The target is a PqqD family protein from Tolumonas, possibly a single domain of it.

Target sequence: MFLVRNPDVPSTEMKGEHVVMDLVSGKYFSLQGTAGVIWQLLSSPHTEAELVTKLAQQYQLDEANCYHDTHPFLEQLLAKGLIVQRD

Starting antibody Fv, numbered sequentially along each chain: VH: EVQLVESGAEVKKPGSSVKVSCMASGGRFRPPISSWVRQAPGQGLEWMGGIFPIFGIINYAQKFQGRVTITADASTSTVYMELSSLRSEDTAVYYCARFVPEEEGGMYESRTFVWGQGTTVTVSS VL: QSALTQPASLSGSPGQSITISCSGSSSDVGGLNYVSWYQQHPGKAPKLIIYDVSNRPSGVSDRLSGSKSGTTASLTISGLQAEDEADYYCSSSAKGLIWVFGGGTKLTVL

In silico complex, binder last:
Amino acid sequence: MFLVRNPDVPSTEMKGEHVVMDLVSGKYFSLQGTAGVIWQLLSSPHTEAELVTKLAQQYQLDEANCYHDTHPFLEQLLAKGLIVQRD
Amino acid sequence: EVQLVESGAEVKKPGSSVKVSCMASGGRFRPPISSWVRQAPGQGLEWMGGIFPIFGIINYAQKFQGRVTITADASTSTVYMELSSLRSEDTAVYYCARFVPEEEGGMYESRTFVWGQGTTVTVSS
Amino acid sequence: QSALTQPASLSGSPGQSITISCSGSSSDVGGLNYVSWYQQHPGKAPKLIIYDVSNRPSGVSDRLSGSKSGTTASLTISGLQAEDEADYYCSSSAKGLIWVFGGGTKLTVL
């Protein structure tokens, strides 16, 4: 099960933050720091395990702790329709 | 905490153009993502168009297509609306509005919609 | 012609509850998932009172609530007070980043 950016949700990077636009609601989101790194990684499909491994390596974190921090955020991105699941 | 300040009232002749400015001050997040809404005397609110310059997106309501131009200057946090070929029916208060982001769950989400004070444009011969 | 239909006027007595409806008349308003409500007193700019159907911005009284059912959104004001006398507008995003407003409802408190 792969996660990836919703192709109908444009985004751009400005001064170290990603600005993400929901074209249906007209809302926008700003993702900075770790949230921005996750958004950048999801420009291509990743499993959650792949994301956690990469983030744990980048931030020198235990993978279990990294999973506990990352999972709720990914669920929010899914619930808001900013990312999608693929087979 | 974000405030939108519009330019002053204008009196215009038919056939001319008007350009209204809207400057944002205060708040932490200030991309010039804005909408323009007008209200003729005694009438309801009418969306004219909006600009999302960081995405290169500009949308106009069909009624105003060809007469309205919306532009932005990110360096001054200012958005402009220019309406050409003015008629008496264009007499209205012109409002700018924008979403203001709030933090939730590790990201900032636009939630509140803040309005400028309005600019009265009177078109009369 | 608006894709969102509101009653032109409503009235209620102090202390009562009143509900203002906002009905979609076009599929382009997307089932009203992102409806906002605005209150406008005479001579003032509109003020956001409800966003995303049912959420209140900070500083908005809990006497005001929003809901939807099907293609109809509703604004309910309980415990009516004189200060609630105003014009009320619903608004929604439409497909393609277009915003639409209802025709407005003049609320009178008698």

All structures and binding outcomes here are predictions from modeled interfaces, not measurements.

The first mutant carries heavy-chain V100L in CDR-H3, where Val100 has no steady contact with the target. It is predicted to perform like the parent sequence, the best design so far, and the edit is not kept. Leu100 makes no steady contact either, so its extra carbon probably has little to act on.

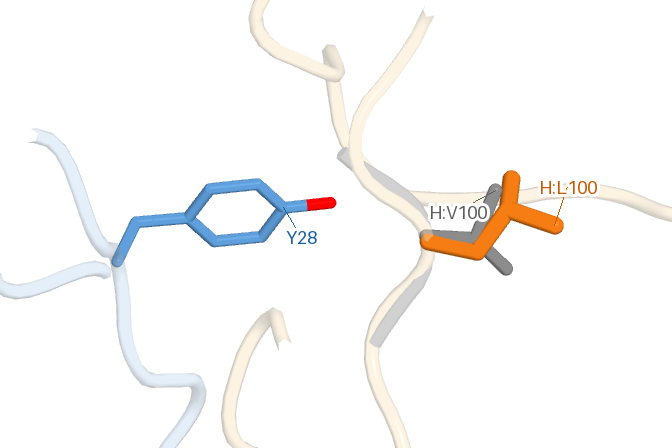
Heavy-chain V100L near target Tyr28, with the old side chain gray, the new one orange and target residues blue. Throughout, dashed lines are the polar contacts of just the one model drawn; the discussion ignores those that don't recur across predictions.

Light-chain D52T replaces a CDR-L2 aspartate that forms a salt bridge with target Lys27. The modeled interface is less stable, so Asp52 stays. The mutant cannot be placed reliably on the target, but a neutral threonine presumably forfeits the charge pairing.

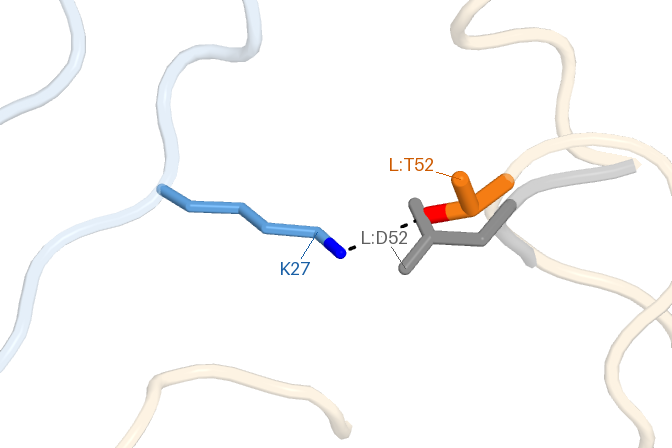
Light-chain D52T with target Lys27.

Heavy-chain I54P alters a CDR-H2 residue that rests against target Thr12, Met14 and Val19. This mutant is predicted to bind more tightly and becomes the parent sequence. Pro54 touches Met14, while heavy-chain Phe52 gains target Val19, Met107 gains target Leu31, and Glu104 adds a backbone hydrogen bond with target Gln76. The benefit may come from a small shift in how the antibody sits.

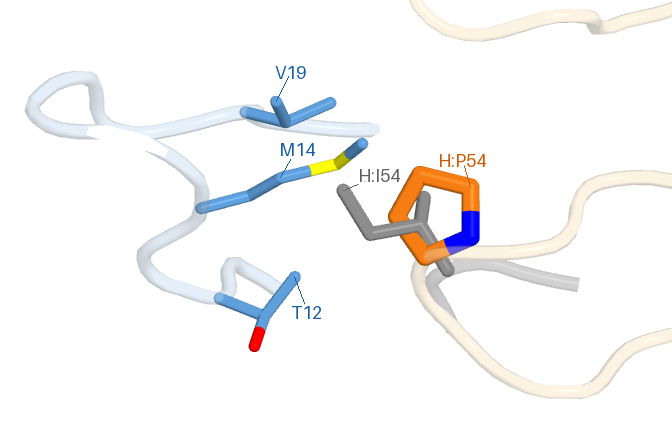
Heavy-chain I54P with target Thr12, Met14 and Val19.

In CDR-H3, heavy-chain Glu109 bridges target Lys27 and Lys80 and lies against Phe29. When E109Y is introduced, predicted binding declines, and the edit is dropped. No dependable pose emerges. Tyrosine might suit the neighboring phenylalanine, but it offers no charge to the lysines.

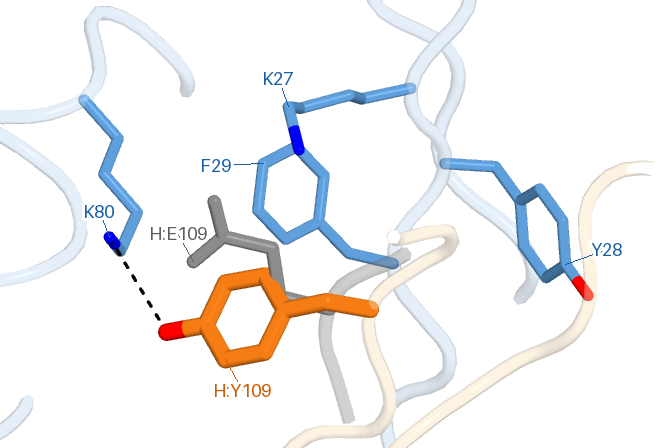
Heavy-chain E109Y with target Lys27, Tyr28, Phe29 and Lys80.

The next mutant combines heavy-chain R30Y with light-chain D52I and L97F. Arg30 in CDR-H1 only grazes target Tyr28, Asp52 pairs with target Lys27, and Leu97 in CDR-L3 contacts target Met21. It is predicted to fall far short of the parent sequence and is discarded. Its pose is uncertain, and although losing the acid at 52 probably contributes, the three effects cannot be separated.

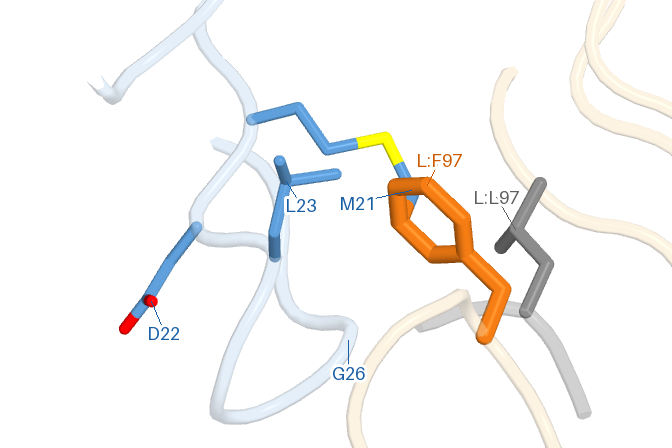
Light-chain L97F with target Met21, Asp22, Leu23 and Gly26.

Light-chain S93L changes a CDR-L3 serine that hydrogen bonds to the backbone of target Val24 and Ser25. The computed interface is less stable, and serine is retained. Leu93 leans on target Ser25 and Gly26 without those bonds, and heavy-chain Met107 loses target Leu82. The exposed backbone of this target loop seems to prefer a small polar partner.

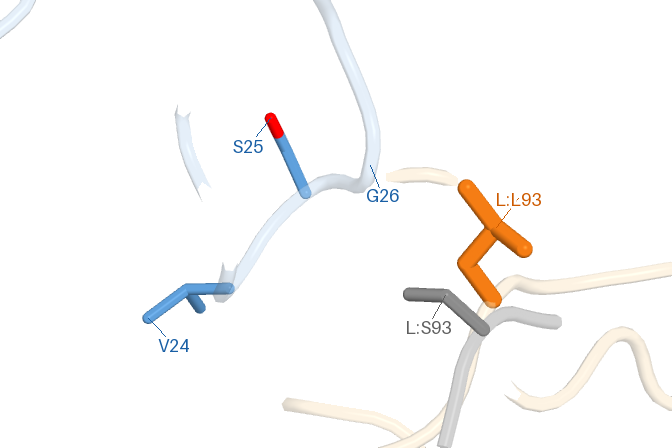
Light-chain S93L with target Val24, Ser25 and Gly26.

Heavy-chain R111E reverses a positive CDR-H3 charge lying close to target Lys80, which is also positive. The mutant is expected to bind more loosely and is set aside. Glu111 finds no steady partner, and despite some new packing elsewhere, the contacts gained with Val19 and Gln76 of the target after I54P disappear. Arg111 may help shape the loop, which already carries several glutamates.

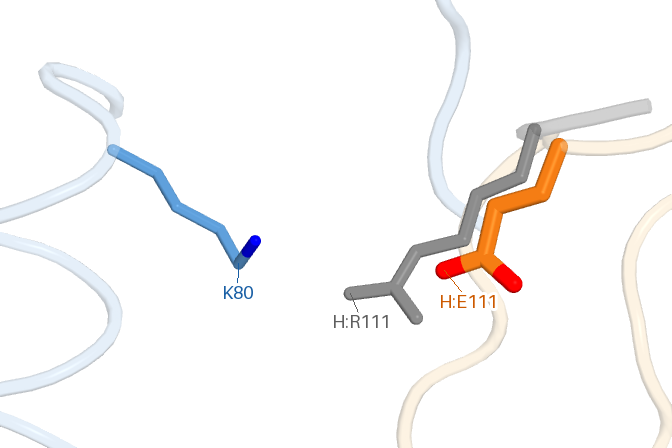
Heavy-chain R111E with target Lys80.

Heavy-chain R30K, E104Y and Y108S come together. Arg30 brushes target Tyr28, Glu104 bonds with target Gln76 and Lys80, and Tyr108 pairs backbone to backbone with target Ser30. With these edits, predicted binding declines, and none is kept. Lys30 forms a salt bridge with target Glu17 and Ser108 preserves the backbone bond, but Tyr104 has no steady contact and heavy-chain Met107 leaves target Leu77 and Leu82. A looser hold on the target's helix is a possible cause.

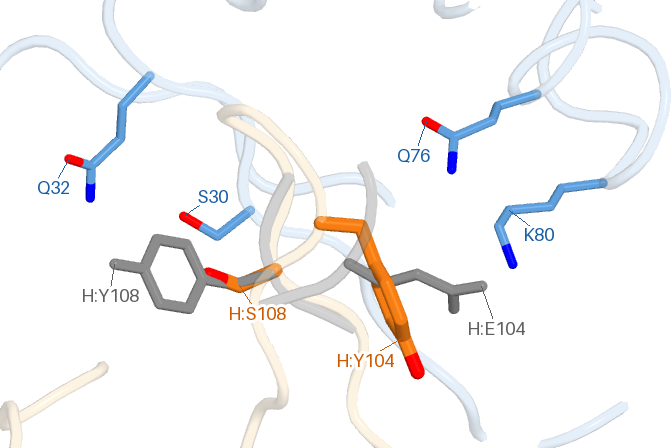
Heavy-chain Y108S and E104Y with target Ser30, Gln32, Gln76 and Lys80.

Light-chain D52N swaps the acid paired with target Lys27 for its amide. The mutant underperforms the parent sequence in the prediction and is not adopted. Asn52 hardly reaches Lys27, and heavy-chain contacts with target Gln76 and Leu82 lapse. Since asparagine nearly matches aspartate in shape, charge is probably what matters here.

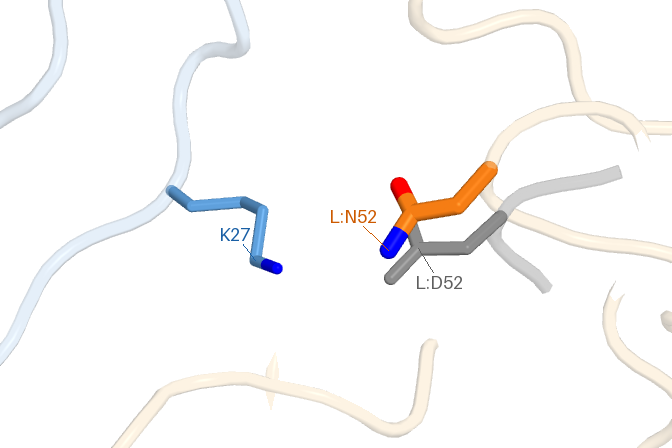
Light-chain D52N with target Lys27.

Heavy-chain F99L edits the base of CDR-H3, where Phe99 only skims target Gly26 and Tyr28. The modeled interface is much more stable, making this the new parent sequence. Leu99 packs against Tyr28 and forms a backbone hydrogen bond with it. Heavy-chain Ser110 gains a backbone bond with target Lys27 and Ile57 reaches target Met21, though light-chain Ser93 loses its bond to target Val24. The smaller side chain plausibly lets the loop settle closer to the target strand.

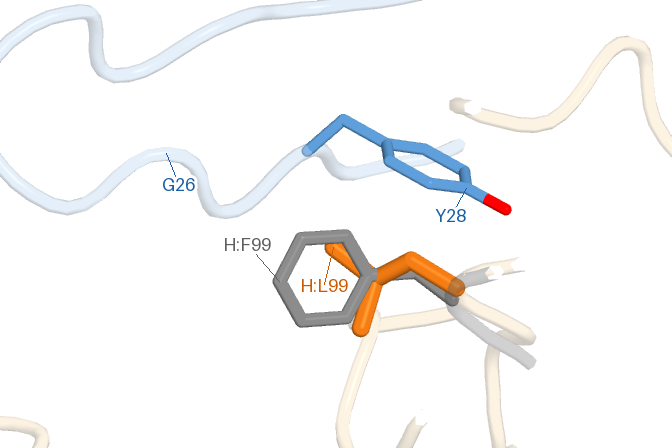
Heavy-chain F99L with target Gly26 and Tyr28.

Heavy-chain G106P replaces a CDR-H3 glycine in faint contact with target Ala35 and Phe73. Predicted binding is essentially unchanged, so glycine stays. Pro106 rests on Phe73, but this brings no evident benefit.

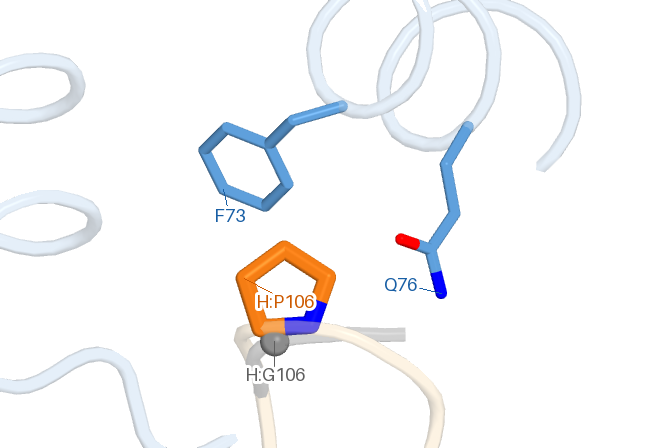
Heavy-chain G106P with target Phe73 and Gln76.

Another mutant joins heavy-chain P54V, G106Y and Y108H. Pro54 now touches target Met14 and Val19, Gly106 skims target Ala35 and Phe73, and Tyr108 bonds to the target's Ser30 backbone. Together the edits sharply reduce predicted binding and are discarded. Val54 keeps only Val19, Tyr106 meets Ala35, and His108 retains the backbone bond. Heavy-chain Glu104 loses target Lys80 and Met107 loses target Leu77 and Leu82, suggesting a displaced CDR-H3 tip, though no single edit can be blamed.

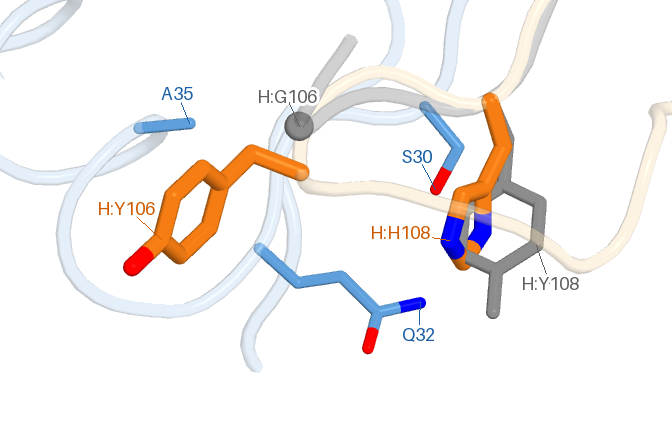
Heavy-chain Y108H and G106Y with target Ser30, Gln32 and Ala35.

Heavy-chain E109T revisits the glutamate that spans target Lys27 and Lys80 and contacts Phe29. The mutant is predicted to trail the parent sequence by a wide margin, so Glu109 remains. Thr109 still touches Phe29, but both salt bridges vanish, as does the backbone bond between heavy-chain Ser110 and Lys27. Taken with E109Y, this points to a need for negative charge.

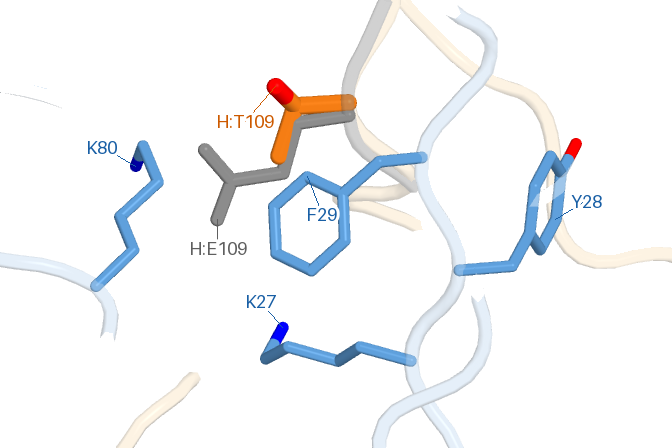
Heavy-chain E109T with target Lys27, Tyr28, Phe29 and Lys80.

Heavy-chain P31I and P54I are combined with light-chain D52E. Pro31 in CDR-H1 contacts target Met14, Pro54 contacts Met14 and Val19, and Asp52 pairs with target Lys27. The computed interface is more stable, and all three edits enter the parent sequence. Ile31 has no steady contact, but heavy-chain Arg30 now lies against Met14 and bonds to its backbone, while Pro32 meets target Tyr28. The restored Ile54 covers target Thr12, Met14 and Val19, and Glu52 keeps the salt bridge. A rearranged CDR-H1 may help, but the credit cannot be divided, and the earlier advantage of Pro54 may depend on context.

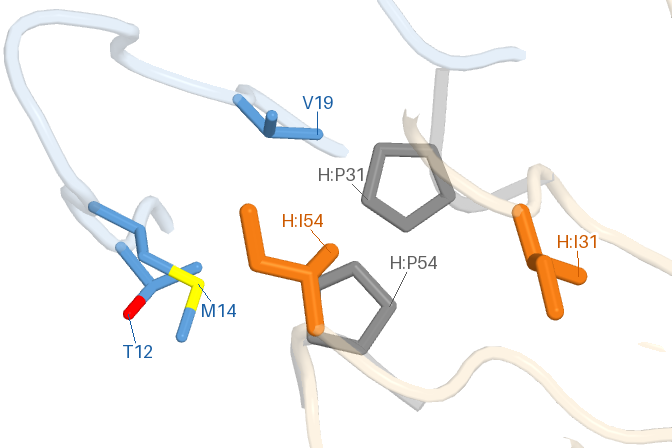
Heavy-chain P54I and P31I with target Thr12, Met14 and Val19.

Heavy-chain G105R enlarges a CDR-H3 glycine that lightly touches target Phe73 and Gln76. The mutant is predicted to bind more loosely and is dropped. Arg105 lies against Gln76, and light-chain Lys95 gains a backbone bond with target Leu23. These contacts do not explain the decline; the loop may need glycine's flexibility.

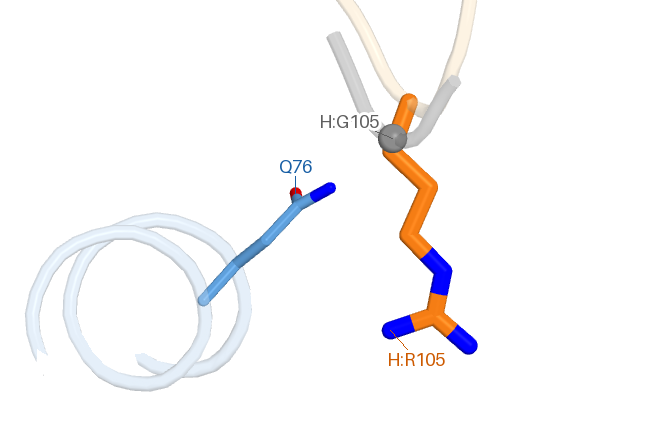
Heavy-chain G105R with target Gln76.

Heavy-chain Y108S now appears alone, at the residue whose backbone pairs with target Ser30. Predicted binding drops steeply, and tyrosine stays. The backbone bond survives and heavy-chain Gly106 adds one with target Gln32, but Glu104 loses target Lys80, Met107 loses target Leu77, and Phe52 loses target Val19. The tyrosine may hold the loop in position, which would also fit both combined mutants that replace it.

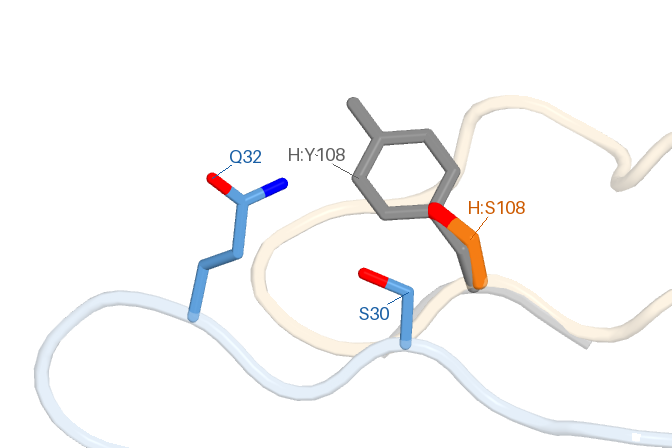
Heavy-chain Y108S with target Ser30 and Gln32.

Heavy-chain I54R puts a charge where isoleucine covers target Thr12, Met14 and Val19. The mutant is predicted to perform like the parent sequence and is not adopted. Arg54 still contacts Met14 and Val19, hydrogen bonds to Thr12 and the backbone of target Glu17, and forms a salt bridge with Glu17. Heavy-chain Glu104 meanwhile loses target Lys80, which may offset these gains.

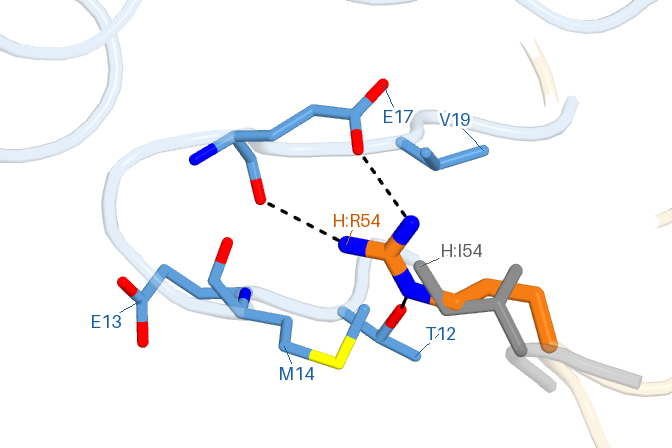
Heavy-chain I54R with target Thr12, Glu13, Met14, Glu17 and Val19.

The best design overall differs from the start by heavy-chain P31I and F99L and light-chain D52E. It has a confidently modeled interface and is predicted to bind far better than the starting antibody.

Final sequence: VH: EVQLVESGAEVKKPGSSVKVSCMASGGRFRIPISSWVRQAPGQGLEWMGGIFPIFGIINYAQKFQGRVTITADASTSTVYMELSSLRSEDTAVYYCARLVPEEEGGMYESRTFVWGQGTTVTVSS VL: QSALTQPASLSGSPGQSITISCSGSSSDVGGLNYVSWYQQHPGKAPKLIIYEVSNRPSGVSDRLSGSKSGTTASLTISGLQAEDEADYYCSSSAKGLIWVFGGGTKLTVL

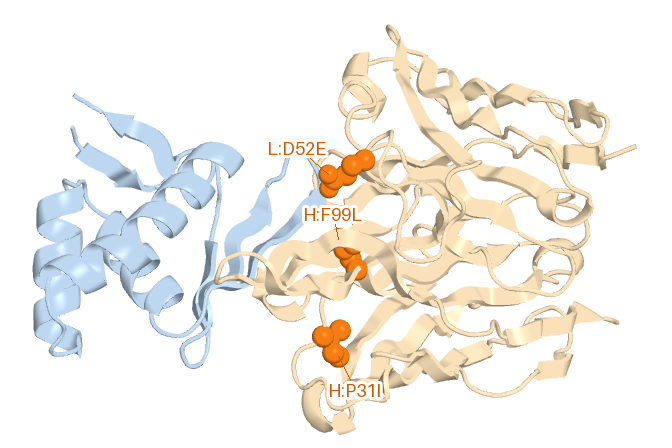
The final complex, with the target pale blue, the binder pale orange and side chains that differ from the start as orange spheres.

The predictions favor a binder whose CDR-H3 runs along the target strand from Lys27 to Ser30, with backbone bonds from heavy-chain Leu99, Tyr108 and Ser110. Leucine suits position 99 better than phenylalanine, packing on target Tyr28 alongside heavy-chain Pro32, Ile33 and Pro101. Target Lys27 and Lys80 call for acids: heavy-chain Glu109 between them, aspartate or glutamate at light-chain 52, and probably heavy-chain Glu104.

Nonpolar side chains cover the flanking patches. Heavy-chain Met107 sits among target Leu31, Phe73 and Leu77, while heavy-chain Phe52, Ile54, Phe55 and Ile57 share the surface around target Val19 and Met21. Position 54, at its edge, also tolerates proline or arginine.

The predictions argue against neutralizing heavy-chain 109 or light-chain 52, shrinking heavy-chain Tyr108, reversing the charge of heavy-chain Arg111, and placing bulky residues at heavy-chain Gly105 or light-chain Ser93. New local contacts are no guarantee of better predicted binding, especially when CDR-H3 loses its hold on the helix around target Lys80.